The starting design was a 74-residue helical minibinder that rested its second and third helices against a bacterial acyl carrier protein.

Target sequence: MSVEEEVKEAIVQTLSVKPEEVKVEEKLSDSLGVDSTEMVDLTVALEKKFGVKIDAKEITKSSSPQEIVTLIESKKAAS

Starting binder sequence: SNPRLDRLIAVARRSIETLESLGSSPRRDLSIEYLKNLIDDVKAAPPPDAEIDEAIEETLRMRGKIIDLWKRQQ

In silico complex, binder last:
Amino acid sequence: MSVEEEVKEAIVQTLSVKPEEVKVEEKLSDSLGVDSTEMVDLTVALEKKFGVKIDAKEITKSSSPQEIVTLIESKKAAS
Amino acid sequence: SNPRLDRLIAVARRSIETLESLGSSPRRDLSIEYLKNLIDDVKAAPPPDAEIDEAIEETLRMRGKIIDLWKRQQ
Repeated sequence: MSVEEEVKEAIVQTLSVKPEEVKVEEKLSDSLGVDSTEMVDLTVALEKKFGVKIDAKEITKSSSPQEIVTLIESKKAAS
Repeated sequence: SNPRLDRLIAVARRSIETLESLGSSPRRDLSIEYLKNLIDDVKAAPPPDAEIDEAIEETLRMRGKIIDLWKRQQ
């Protein structure tokens, strides 16, 4: 699976949303109404799924799925 | 001073203290980091009252969830 597909899967599973609701270029807070508590849950899920460390400021409810994909790709390339 | 802002900072600080008293976990650690950043950010650029009220509610919800999860692992 691509990083994009895995990030989308994590969003769908963690936030209990439909795959078609995930708008790749929109902020998660705008498209899905996520709050900061849900973003912590998503960050934990992403750290576990990809085996990377993600600081609290790197992914926020103002992040888009595309920004999350770019961040994870950057971390995997640096490892 | 802004009483709503003071309340947010107090709630965030108490929440950090509570979370620090628990065993370490990724969710606890990220939540503590988030709350420390929140305090710094709102001091530097105080948000509107509605956003302050929302942040208080989110902070209490975050703390409660971590405490509940910690209790389930005991």

Every structure and outcome described here was computed, and none was tested in the laboratory.

On binder helix 2, P26 lay against target V44, L30 against target T43 and A56, and N37 against target K57, while R27 formed a salt bridge with target D41. Binder Y34 hydrogen-bonded to target S36, and binder E33 to the backbone of target A56, close to the like charge of target D55. On helix 3, E58, R61 and K65 formed salt bridges with target K61, D35 and D41, respectively. Binder E58 also hydrogen-bonded to target S36, against which binder M62 rested.

In round 1, the binder edits Y34M+R61Y were predicted to be deleterious. They removed the hydroxyl that bonded to target S36 and the positive charge that paired with target D35. The variant could not be placed reliably on the target, and either edit might have been responsible.

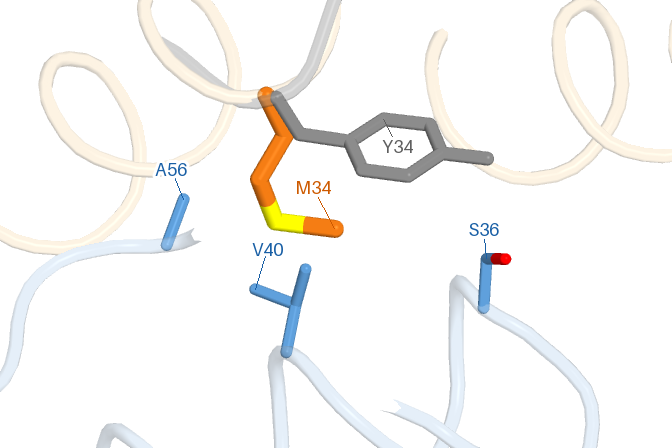
Y34M is overlaid on the parent's pose, with the old side chain in gray, the new one in orange, and target S36, V40 and A56 in blue. In every panel, a dashed line is a polar contact in that particular model; the text goes by what most predictions agree on, which may be fewer bonds.

Round 2, L30R+R61K, was predicted to destabilize the complex. No dependable binding geometry emerged. Lysine could in principle still pair with target D35, whereas arginine brought a charge to where leucine had fitted against target T43 and A56. That seemed the harsher change, although neither edit was tested alone.

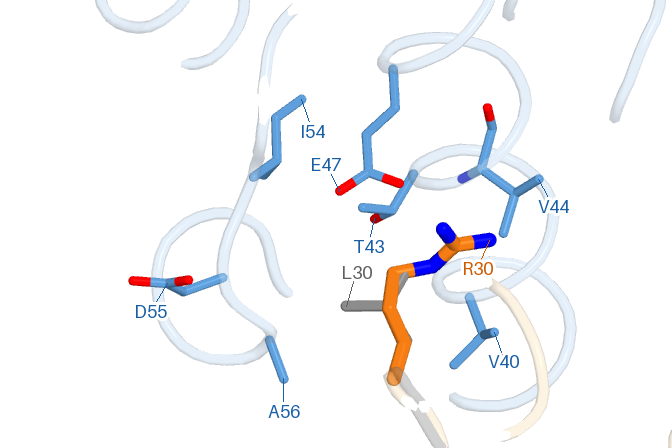
L30R is superimposed on the parent's pose near target T43, V44 and A56.

R14E, in round 3, was predicted to be strongly beneficial, and the variant became the parent sequence, the basis for further edits. Neither side chain at this helix 1 position made lasting contact with the target, so contacts did not explain the gain. Reversing the charge may have improved the binder's internal electrostatics.

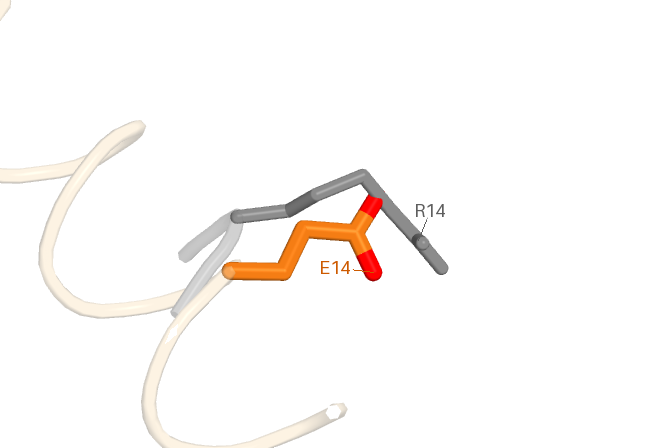
R14E is shown with no target residue close enough to draw.

In round 4, E33I+E54S was predicted to destabilize the complex severely. In the parent sequence, binder E33 lay against target D55 and A56 and bonded to the A56 backbone, while binder E54 formed a salt bridge with target K61. The variant's placement was uncertain, but an isoleucine side chain cannot hydrogen-bond and serine has no charge, so both polar links were probably lost.

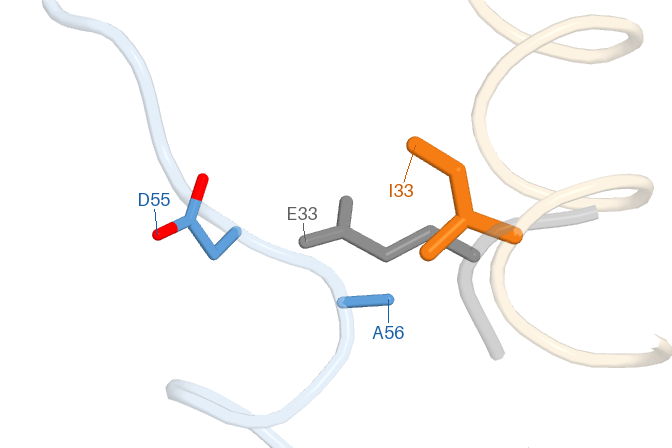
E33I is shown beside target D55 and A56.

Round 5 introduced Q73A, which was predicted to be neutral. Neither glutamine nor alanine engaged the target steadily from this end of helix 3, and the edit was not kept.

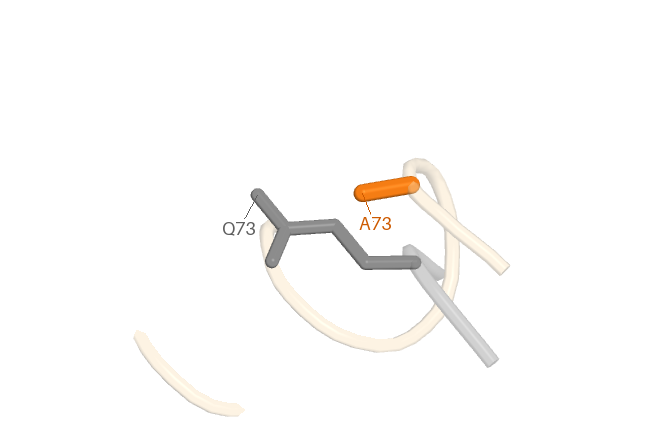
Q73A appears without any nearby target residue.

For E58R+K65H, in round 6, the predicted effect was strongly deleterious, and the binder's position was left unresolved. Binder E58 had sat near the acidic target D35, which arginine might have suited, but it had also bonded to target S36 and K61. Arginine would probably repel that lysine, while a mostly uncharged histidine would poorly replace binder K65 opposite target D41.

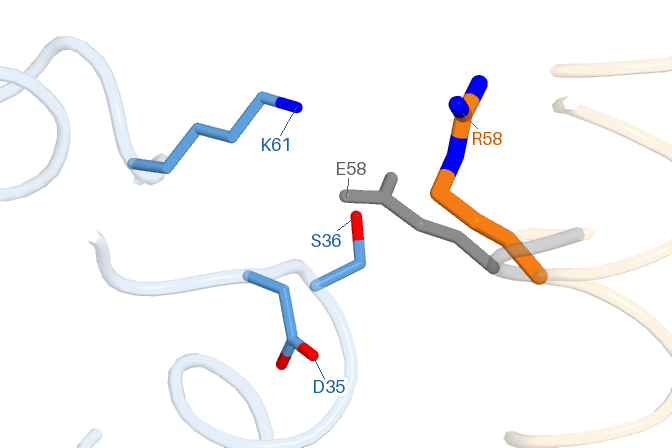
E58R is drawn with target D35, S36 and K61.

Round 7 tested Y34M alone, and it was predicted to be deleterious. Methionine still touched target S36 and also reached target V40, but the hydrogen bond to S36 was gone. Ring and hydroxyl had been removed together, so the cost could have come from losing either.

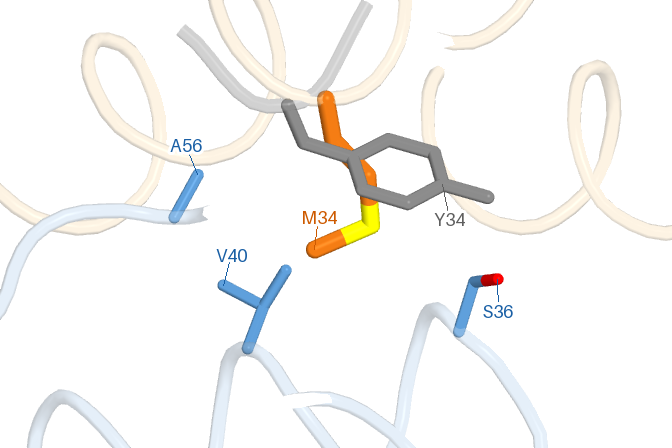
Y34M is seen among target S36, V40 and A56.

In round 8, A10S+V11T was predicted to stabilize the complex, and both edits entered the parent sequence. Each added a hydroxyl to helix 1, at a position with no persistent target contact before or after. The contacts offered no explanation, and the two contributions could not be separated.

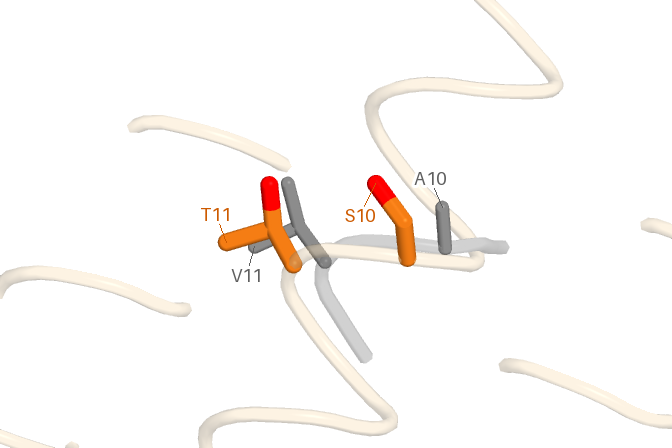
A10S+V11T is shown with no target residue in range.

The edit in round 9, I67V, was predicted to be neutral and was not carried forward. It trimmed one carbon from a helix 3 side chain that had no regular contact with the target in either form.

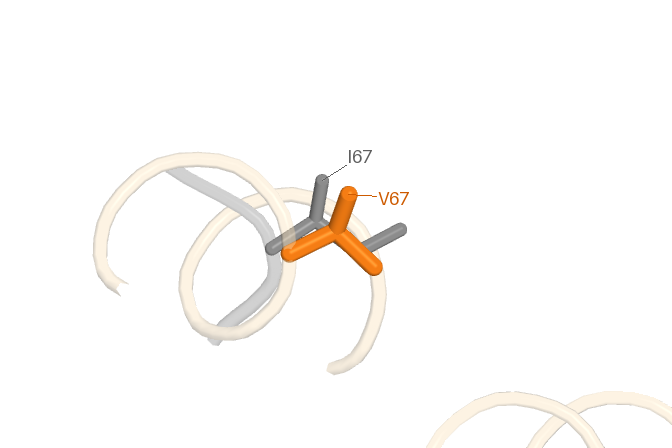
I67V is pictured with no target residue nearby.

D29E+V42A, in round 10, was predicted to be deleterious. Both positions lay on helix 2, yet neither held the target before or after the edits. Any cause was presumably indirect, such as looser packing within the binder around the smaller alanine.

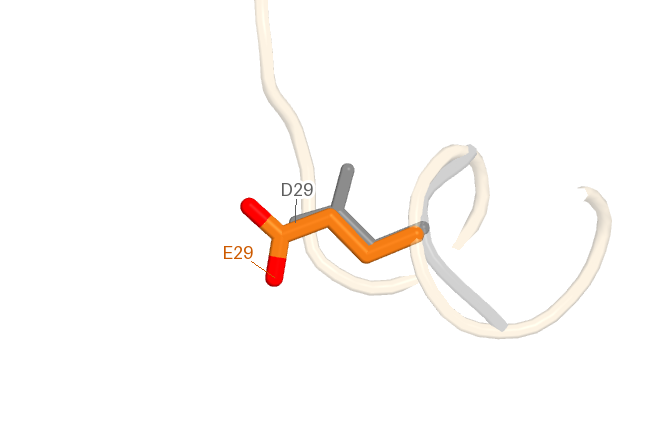
D29E appears with no target residue near enough to include.

Round 11 combined L30T+E33W and was predicted to destabilize the complex greatly. Both original residues had touched target A56, and the variant had no trustworthy docked arrangement. Threonine offered less nonpolar surface than leucine, and the bulky tryptophan probably could not reproduce glutamate's bond to the target backbone.

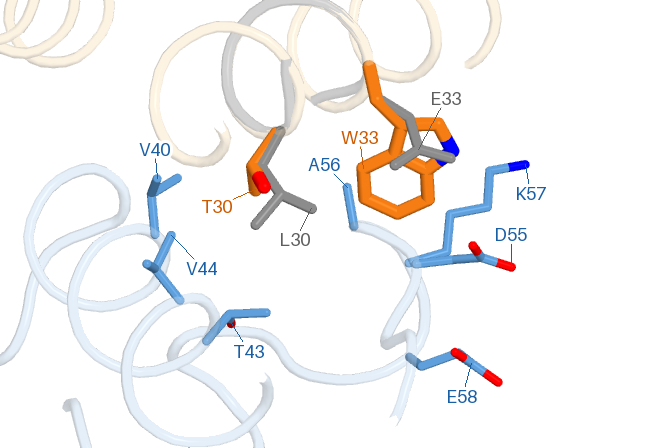
L30T+E33W is laid onto the parent's pose beside target T43, V44, D55 and A56.

In round 12, L30V+E33A was predicted to be strongly deleterious. Valine lay against target V40, T43 and V44 but no longer reached A56, which alanine only grazed, without the backbone hydrogen bond. Binder M62 gained a contact with target V40. The added packing on the target helix apparently could not make up for a weaker hold on the loop around A56.

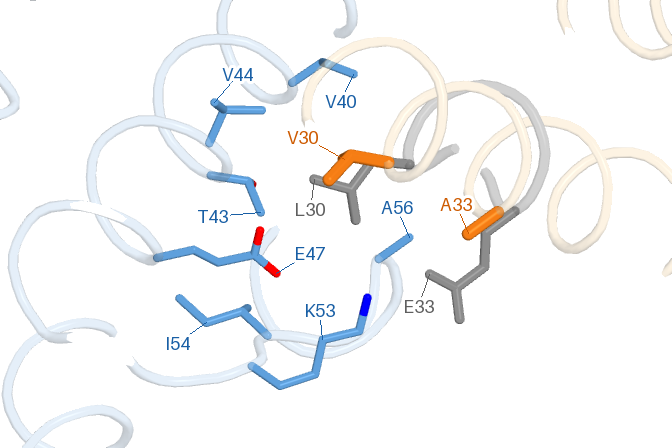
L30V+E33A is shown with target V40, T43, V44 and A56.

R27N+S31Y, in round 13, was predicted to destabilize the complex sharply, leaving its geometry in doubt. Binder R27 had paired with target D41 and leaned on target V44, roles ill suited to a short, neutral asparagine. Binder S31 had just brushed target V40, so a tyrosine there may also have crowded the interface.

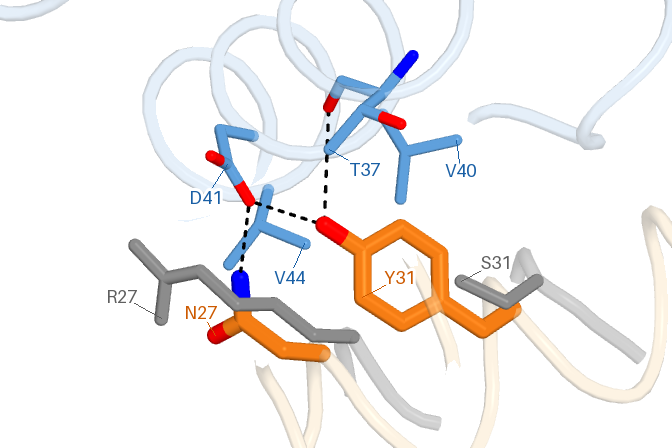
R27N+S31Y is drawn near target T37, V40, D41 and V44.

In round 14, Y34F+L69E was predicted to be beneficial, and both edits joined the parent sequence. Phenylalanine stayed against target S36 without hydrogen-bonding to it, and binder E58 gained a bond to the backbone of that serine. Binder position 69 had no consistent target contact in either form. Neither edit could be credited alone, but comparison with Y34M suggested that the ring mattered more than the hydroxyl.

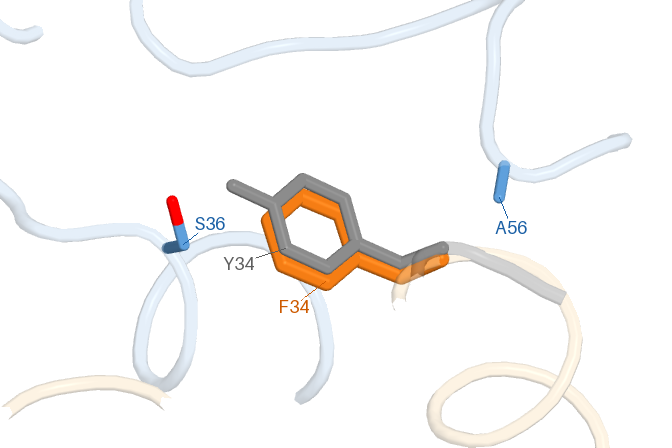
Y34F is shown next to target S36 and A56.

Round 15, N37D+R61W, was predicted to be deleterious. Aspartate touched target K57 as asparagine had, without forming a salt bridge, while tryptophan exchanged the salt bridge to target D35 for packing against target T37. Binder L30 gained contact with target V40, and binder E33 paired with target K53 but no longer rested on D55. Binder E58 lost its bond to the target S36 backbone. The losses around target D35 and S36 plausibly outweighed the gains.

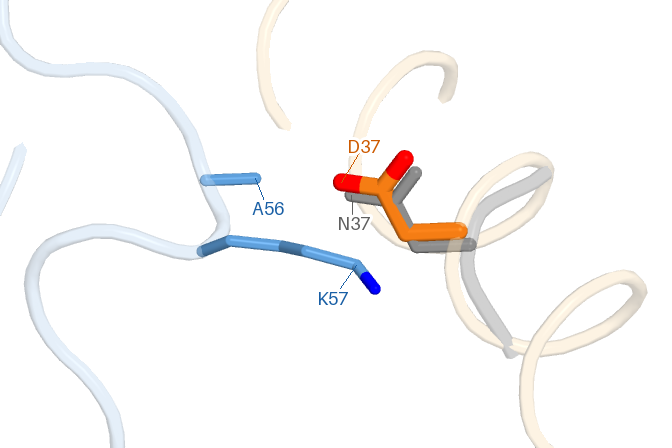
N37D is seen with target A56 and K57.

E33R, in round 16, was predicted to destabilize the complex. Arginine turned the like-charge pairing with target D55 into a salt bridge, and binder L30 gained contact with target V40. However, glutamate's packing against target D55 and A56 disappeared, as did its backbone hydrogen bond. A close fit to this loop seemed to count for more than charge complementarity.

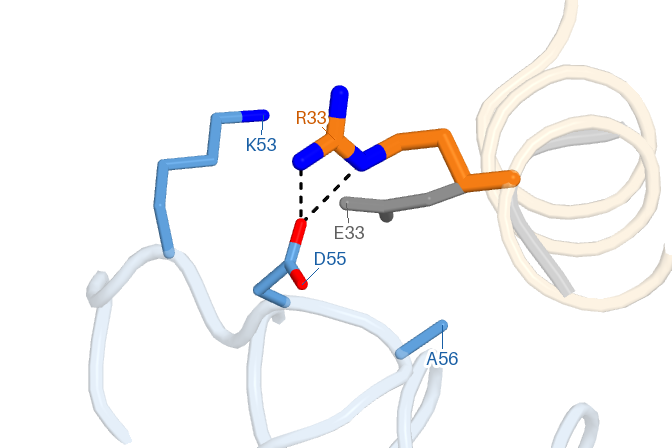
E33R is pictured with target K53, D55 and A56.

The best design overall carried A10S+V11T+R14E+Y34F+L69E and was predicted to form a far more favorable complex than the starting design, with a confidently modelled interface.

Final binder sequence: SNPRLDRLISTARESIETLESLGSSPRRDLSIEFLKNLIDDVKAAPPPDAEIDEAIEETLRMRGKIIDEWKRQQ

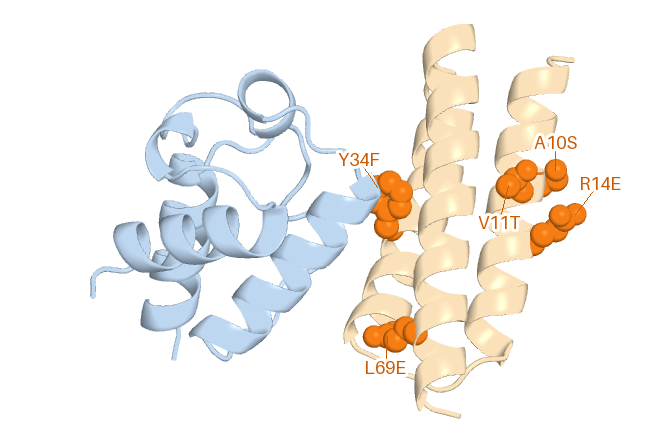
The whole final complex is shown with the target in pale blue, the binder in pale orange and the side chains that differ from the start as orange spheres.

The predictions favored a binder with a small nonpolar patch flanked by well-placed charges. On helix 2, this meant leucine at position 30 spanning target T43, V44 and A56, glutamate at 33 bonding to the target A56 backbone, and an aromatic ring at 34 against target S36. On helix 3, it meant glutamate at 58 bonding to target S36 and K61. Positive side chains at binder positions 27 and 65 met target D41, and another at 61 met target D35, although positions 27, 30, 58, 61 and 65 were only ever edited in pairs. Binder P26, N37 and M62 added packing, and the binder's own D41 paired with target K57.

The predictions disfavored loosening the hold on target A56, replacing the ring at binder position 34 with methionine, and trading established salt bridges for bulk. They also favored some polar or acidic edits away from the interface, most clearly R14E, for reasons the contacts did not reveal.